# Tuning a minibinder against a condensin subunit 1 domain protein

The target was a bilaterian protein annotated as containing a condensin complex subunit 1 C-terminal domain; the sequence used may cover just one domain. Its binding site was a largely helical, hydrophobic surface bordered by loops and charged residues.

Target sequence: METWMDGVPLEGKESVCKAEVVPIFVQLLEDEDAEVRANAAGALMFTTITTQGKYAALHSGAIPKLLALVKDSHSKVRLNCIKALTTLSETPEGRKVLLPDVNLIQECLSDSNEAVSRAAAIAVQVIQWKP

Starting 94-residue binder: MDIDRLIKKFEKRIERYKKRLKRLIKEYPHDEEFRPKVERVLKRLDRIIERTKNSDRGSLFSFLAMVLALLIVAVEIAKNNDKESLKRAVDLMD

Here is the predicted structure of the unmutated complex.
Amino acid sequence: METWMDGVPLEGKESVCKAEVVPIFVQLLEDEDAEVRANAAGALMFTTITTQGKYAALHSGAIPKLLALVKDSHSKVRLNCIKALTTLSETPEGRKVLLPDVNLIQECLSDSNEAVSRAAAIAVQVIQWKP
Amino acid sequence: MDIDRLIKKFEKRIERYKKRLKRLIKEYPHDEEFRPKVERVLKRLDRIIERTKNSDRGSLFSFLAMVLALLIVAVEIAKNNDKESLKRAVDLMD
């Protein structure tokens, strides 16, 4: 028995909070409601700004689920997912996981939504970045 | 996973992070635009949360999750005095 409150001290432990909530965000990516999917992808986009958030998302298996949504019928879902994949690709581990499937992001270069198309172009550059 | 229980947990966590952020930004080296912008965003989020409480439980939960994610990042950035990440997070709020 582990309670979320017991394992998440308030001060100086933001990384523990991210580890506890990120799996919930990843689960919400599969919700029937596009607004819920968009918000979940947005939450992952925010939490992956920091290095700790990037690794929490990687360890929760976020990448395969975000990839499944880059062709979602709703442009906000597609946009937020591509942006979250971009921040995850700022790590070598994220690039390694994403590079085999970069063609899925390349297909979004022709997305009818201009914001999605531009986000996809940035994502491809980051995913393919060679130090 | 009981969605009402998660909503309560997220609401409590959000309030704690808001208080911590407000304390941290009082001690933050002043950027003349930063503190007022954070205060305005926090008030806007409070209003949106109140309106969303009349929506279905899934929509409320997903919005609270996004707000909590934002606040966690903002507190971490404020603790580290990381101006670039802070601008990035604030831009995402808009």

The binder's helix 3 lay across target Phe25, Ala43 and Phe46. Helix 1 met the target's N-terminal region, and helix 4 reached target Met45 and Ile49. All structures and outcomes here were predicted, with no affinity measurements behind them. Each mutant was built from and compared with the template, the best design so far, and mutations were carried forward only where stated.

## Leucine 6 to phenylalanine, methionine 66 to isoleucine, alanine 69 to tryptophan, leucine 92 to tryptophan

This mutant ranked far worse. Binder Met66, Ala69 and Leu92 had covered the hydrophobic surface around target Phe25 and Phe46. Larger rings may have crowded it, but the mutant could not be placed reliably, and no single mutation could be blamed.

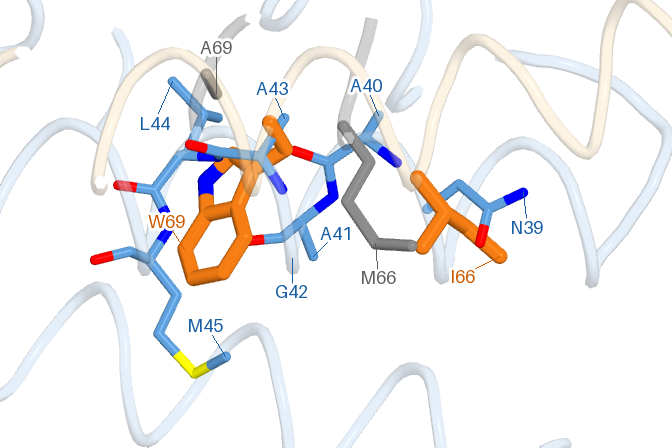
Alanine 69 to tryptophan and methionine 66 to isoleucine, overlaid on the template's pose, with old side chains gray, new ones orange and target Asn39 through Met45 blue. The close-ups each come from a single predicted structure, whose polar contacts are dashed; the description keeps to bonds found in a majority of the models.

## Arginine 88 to glutamine

With glutamine at 88, predicted binding was essentially unchanged. A salt bridge to target Glu90 gave way to packing against target Ile49, apparently an even trade.

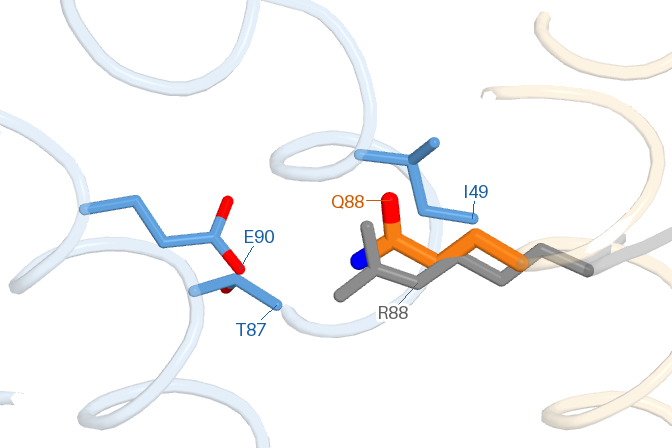
Arginine 88 to glutamine, beside target Ile49, Thr87 and Glu90.

## Arginine 13 to isoleucine, arginine 20 to glycine, glutamate 76 to tyrosine, leucine 92 to tyrosine

The predicted effect was strongly negative. Binder Arg20 and Glu76 had formed salt bridges with target Glu14 and Lys18, respectively. Both partners were removed, and glycine may have loosened helix 1, but no dependable pose emerged and the causes remained entangled.

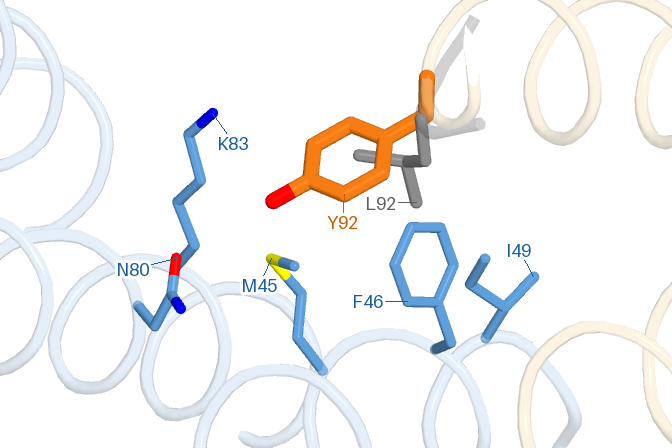
Leucine 92 to tyrosine, near target Met45, Phe46 and Ile49.

## Phenylalanine 10 to proline

Proline at 10 reduced predicted binding and left the pose uncertain. The original ring had rested on target Trp4. Proline removed that ring and, lacking a backbone hydrogen-bond donor, probably disturbed helix 1.

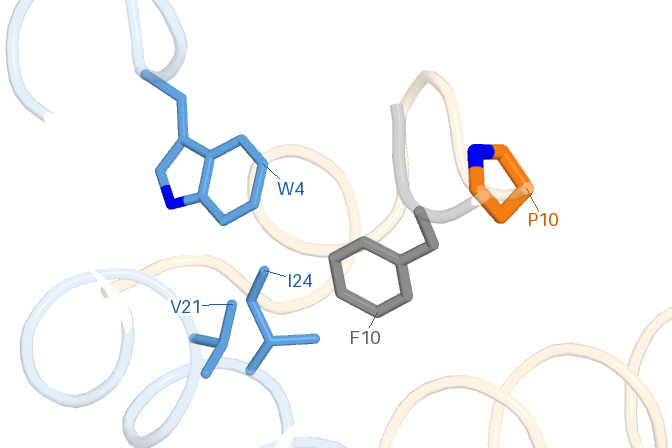
Phenylalanine 10 to proline, overlaid on the template's pose near target Trp4, Val21 and Ile24.

## Valine 75 to arginine

The arginine mutant ranked far worse. Valine had packed against target Glu14. Although arginine offered a complementary charge, no convincing complex formed in the model; perhaps the long side chain did not fit.

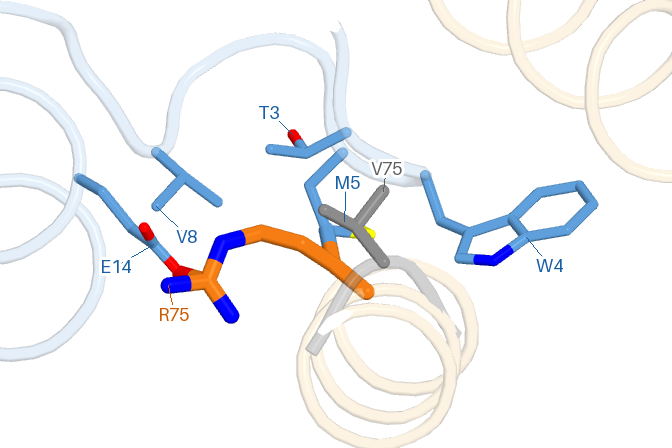
Valine 75 to arginine, with target Trp4, Met5 and Glu14.

## Methionine 66 to tyrosine, alanine 69 to valine, leucine 70 to tyrosine, glutamate 76 to lysine

Predicted binding was greatly reduced. Three mutations added bulk where the binder had met target Phe25, Ala43 and Phe46, and the fourth reversed the charge facing target Lys18. Crowding and repulsion were both plausible, though the new contacts were unresolved.

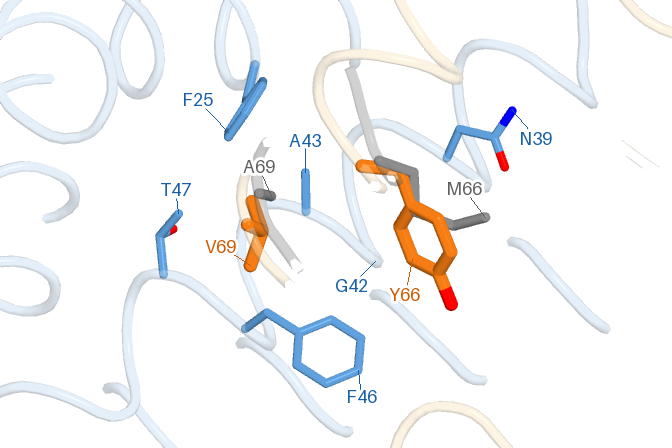
Alanine 69 to valine and methionine 66 to tyrosine, near target Phe25, Ala43 and Phe46.

## Tyrosine 17 to alanine, phenylalanine 61 to histidine, leucine 70 to tyrosine, lysine 79 to arginine

Together these had a negative predicted effect. Binder Tyr17 had touched target Cys17, and binder Leu70 had met target Phe46. Shrinking one and enlarging the other may have spoiled the fit, but the pose was doubtful and neither change was isolated.

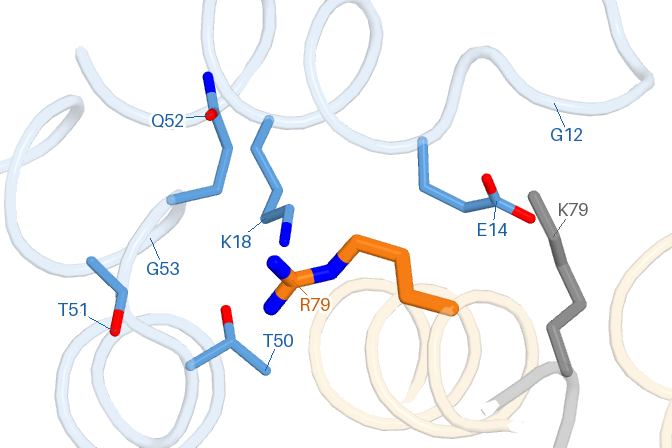
Lysine 79 to arginine, overlaid on the template's pose near target Glu14, Lys18 and Thr50.

## Lysine 79 to asparagine

Asparagine at 79 improved predicted binding and entered the template. The position exchanged a salt bridge with target Glu14 for packing on target Leu10, while binder Ile72 and Met93 gained contacts with target Cys17 and Phe46, respectively. The shorter side chain may have allowed closer seating.

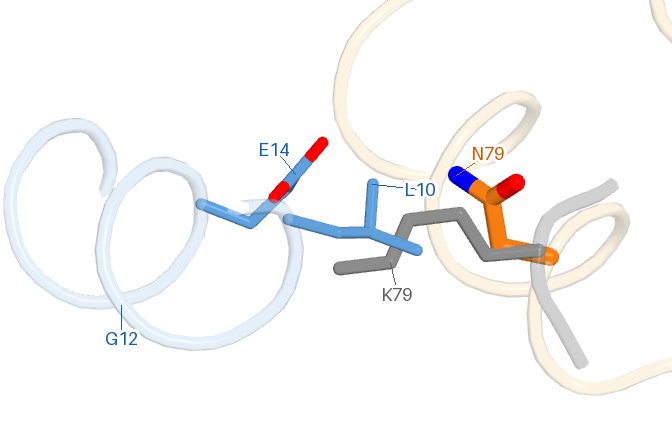
Lysine 79 to asparagine, beside target Leu10, Gly12 and Glu14.

## Serine 59 to valine

The valine mutant ranked better and was kept. Serine had only grazed the region around target Glu35, whereas valine packed against that residue. Even glutamate has a nonpolar stem, which plausibly suited valine's methyl groups.

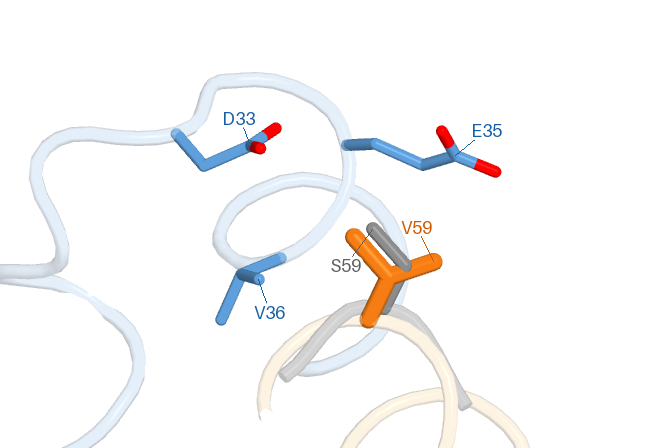
Serine 59 to valine, with target Asp33, Glu35 and Val36.

## Tyrosine 28 to methionine

Methionine at 28 had a positive predicted effect and was carried forward. Neither side chain at this loop position held a lasting contact with the target. Binder Ile72 gained packing on target Glu14, but the contacts did not clearly explain the improvement.

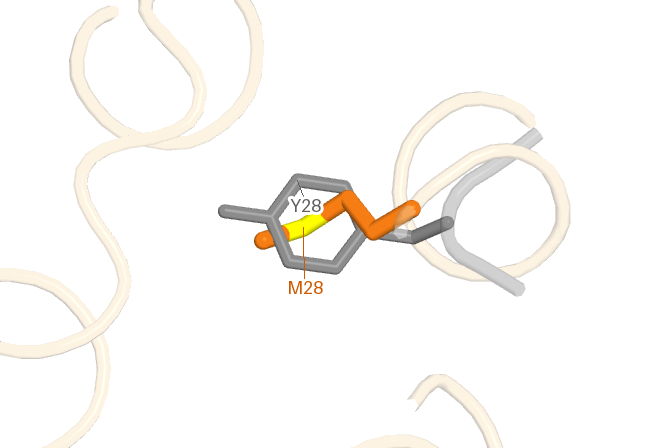
Tyrosine 28 to methionine, with no target residue near enough to draw.

## Asparagine 79 to glutamine

Glutamine at 79 ranked about the same, so asparagine stayed. The longer amide lost the contact with target Leu10, suggesting that this contact had not been the main benefit of replacing lysine.

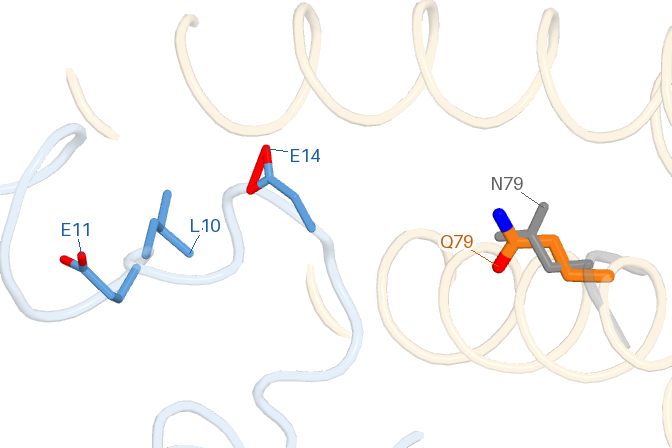
Asparagine 79 to glutamine, near target Leu10, Glu11 and Glu14.

## Glutamate 76 to leucine

Leucine at 76 sharply reduced predicted binding. Glutamate had formed a salt bridge with target Lys18 and packed against target Glu14 and Thr50. Leucine kept none of these, and binder Ile72 lost target Cys17 and Lys18. The charge pair probably anchored this part of helix 3.

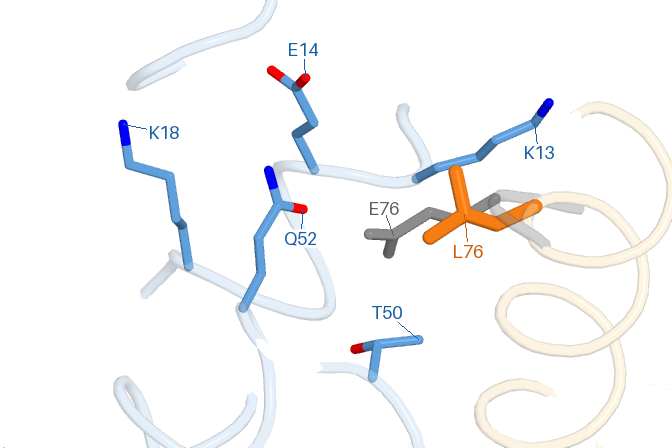
Glutamate 76 to leucine, beside target Glu14, Lys18 and Thr50.

## Glycine 58 to arginine

Predicted binding improved with arginine at 58, which joined the template. Glycine had scarcely reached target Val36; arginine extended to a salt bridge with target Asp31. Replacing flexible glycine may also have steadied the helix.

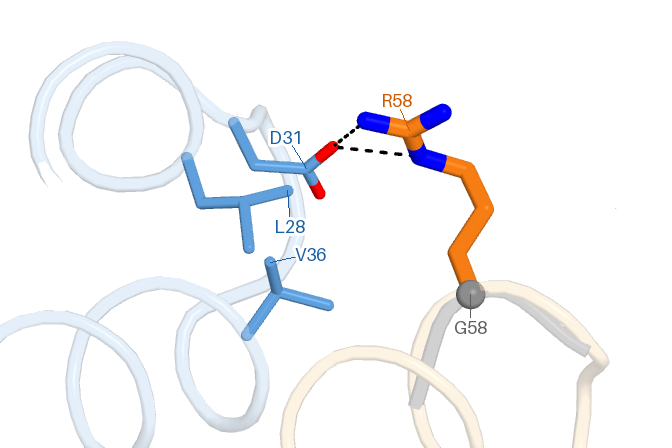
Glycine 58 to arginine, with target Leu28, Asp31 and Val36.

## Isoleucine 72 to leucine

The predicted effect of leucine at 72 was neutral. Contact with target Cys17 persisted while packing shifted from target Lys18 to Glu14, so either isomer seemed adequate.

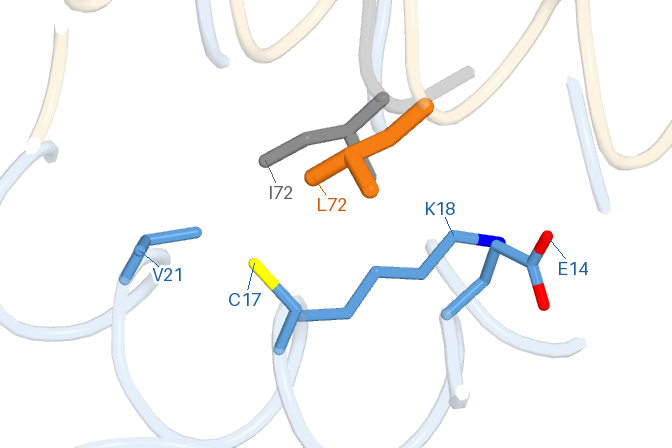
Isoleucine 72 to leucine, near target Glu14, Cys17 and Lys18.

## Aspartate 2 to asparagine, arginine 13 to glutamate, phenylalanine 63 to methionine, leucine 92 to phenylalanine

This mutant ranked better, and all four mutations were kept. Binder Phe92 retained leucine's contacts with target Phe46 and Ile49 and added Met45, Lys83 and Thr87, as a broad ring might on a wide patch. Binder position 13 gave up a salt bridge with target Glu20 to pack on target Ser15 and Val16, hydrogen-bonding to the latter's backbone. Positions 2 and 63 made little or no contact. No mutation could be credited alone.

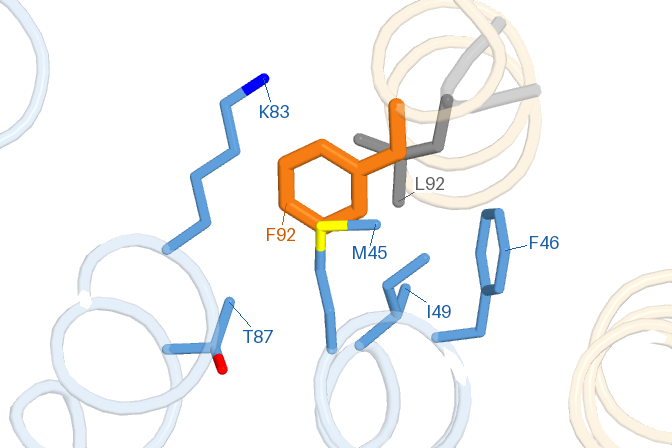
Leucine 92 to phenylalanine, among target Met45, Phe46, Ile49, Lys83 and Thr87.

## Alanine 69 to tryptophan

On its own, tryptophan at 69 ranked far worse. Alanine had nestled against target Phe25 and Ala43. Tryptophan reached more widely, even hydrogen-bonding to target Thr47, but binder Phe10 and Phe61 lost their packing on target Ile24. The large ring probably wedged the surfaces apart.

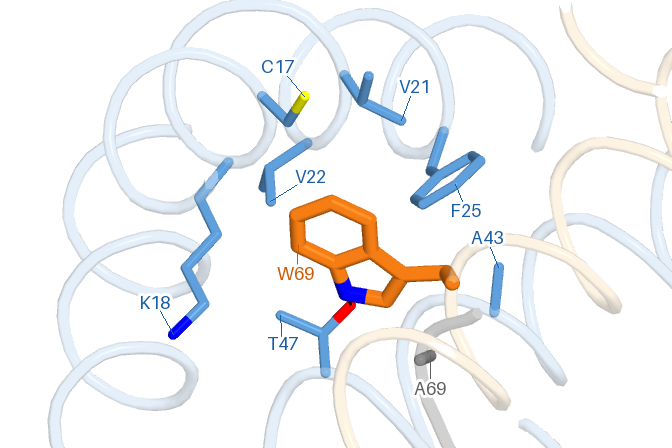
Alanine 69 to tryptophan, among target Val21, Phe25, Ala43 and Thr47.

## Leucine 6 to valine

Valine at 6 reduced predicted binding. Leucine had only brushed target Leu10, while valine packed on target Met5 and Leu10. However, binder Phe10 lost target Val21 and Ile24, and binder Glu76 lost its hydrogen bond to target Thr50. Those losses apparently outweighed the local gain.

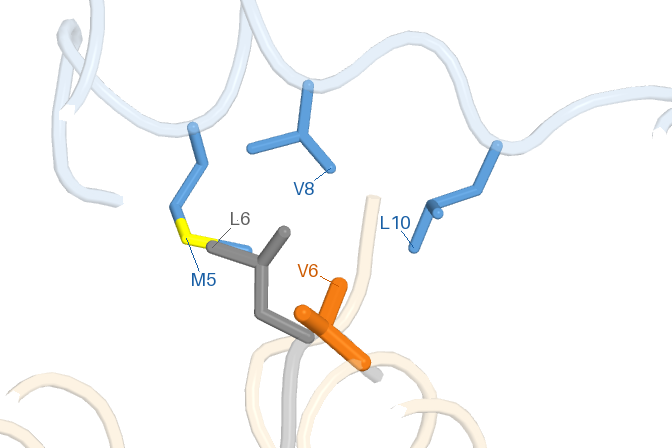
Leucine 6 to valine, beside target Met5, Val8 and Leu10.

## Glutamate 13 to serine

Serine at 13 left predicted binding about unchanged, and glutamate stayed. The contacts with target Ser15 and Val16 disappeared, while binder Leu6 picked up target Met5. Glutamate's contacts therefore seemed dispensable.

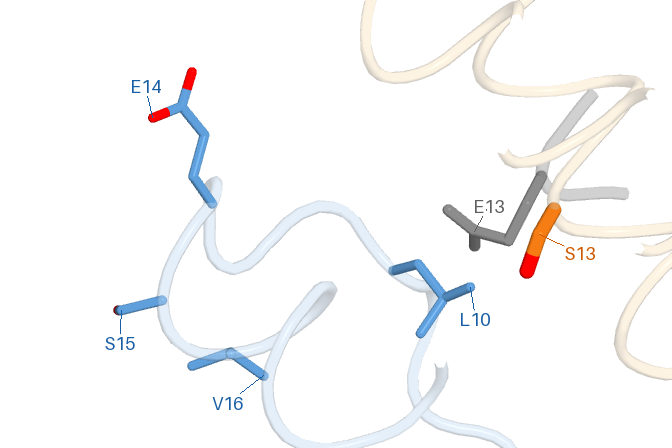
Glutamate 13 to serine, near target Glu14, Ser15 and Val16.

## The final design

The best design was the template that acquired Asn2, Glu13, Met63 and Phe92 on top of Asn79, Val59, Met28 and Arg58. It ranked far better than the start, with a confidently predicted interface.

Final sequence: MNIDRLIKKFEKEIERYKKRLKRLIKEMPHDEEFRPKVERVLKRLDRIIERTKNSDRRVLFSMLAMVLALLIVAVEIANNNDKESLKRAVDFMD

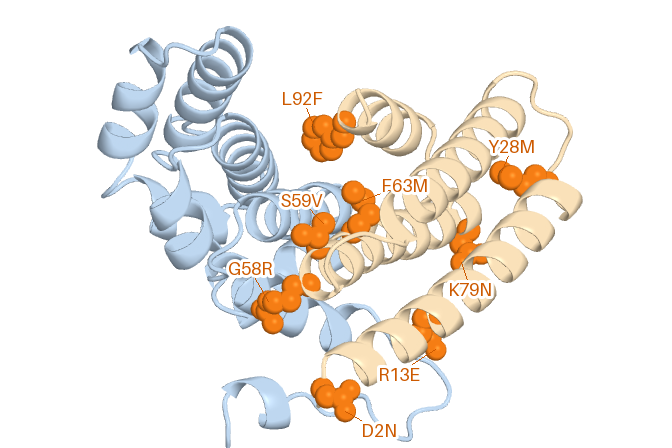
The final complex, with the target pale blue, the binder pale orange and side chains differing from the start as orange spheres.

## What this target wanted from a binder

The predictions favored a close-fitting hydrophobic face on helix 3: small Ala69 against target Phe25 and Ala43, with binder Met66 and Leu70 on target Phe46. Aromatic rings flanked it, binder Phe10 and Phe61 on target Ile24, and binder Phe92 across the patch around target Met45 and Ile49.

Around that core, they favored an acid at 76 for target Lys18, arginine at 58 for target Asp31, valine at 59 and a neutral amide at 79. Binder positions 13, 72 and 88 tolerated the single mutations tried.

They disfavored tryptophan at 69, leucine at 76, arginine at 75, proline at 10 and valine at 6. New contacts at one position were no guarantee of better predicted binding, especially when established packing was lost elsewhere.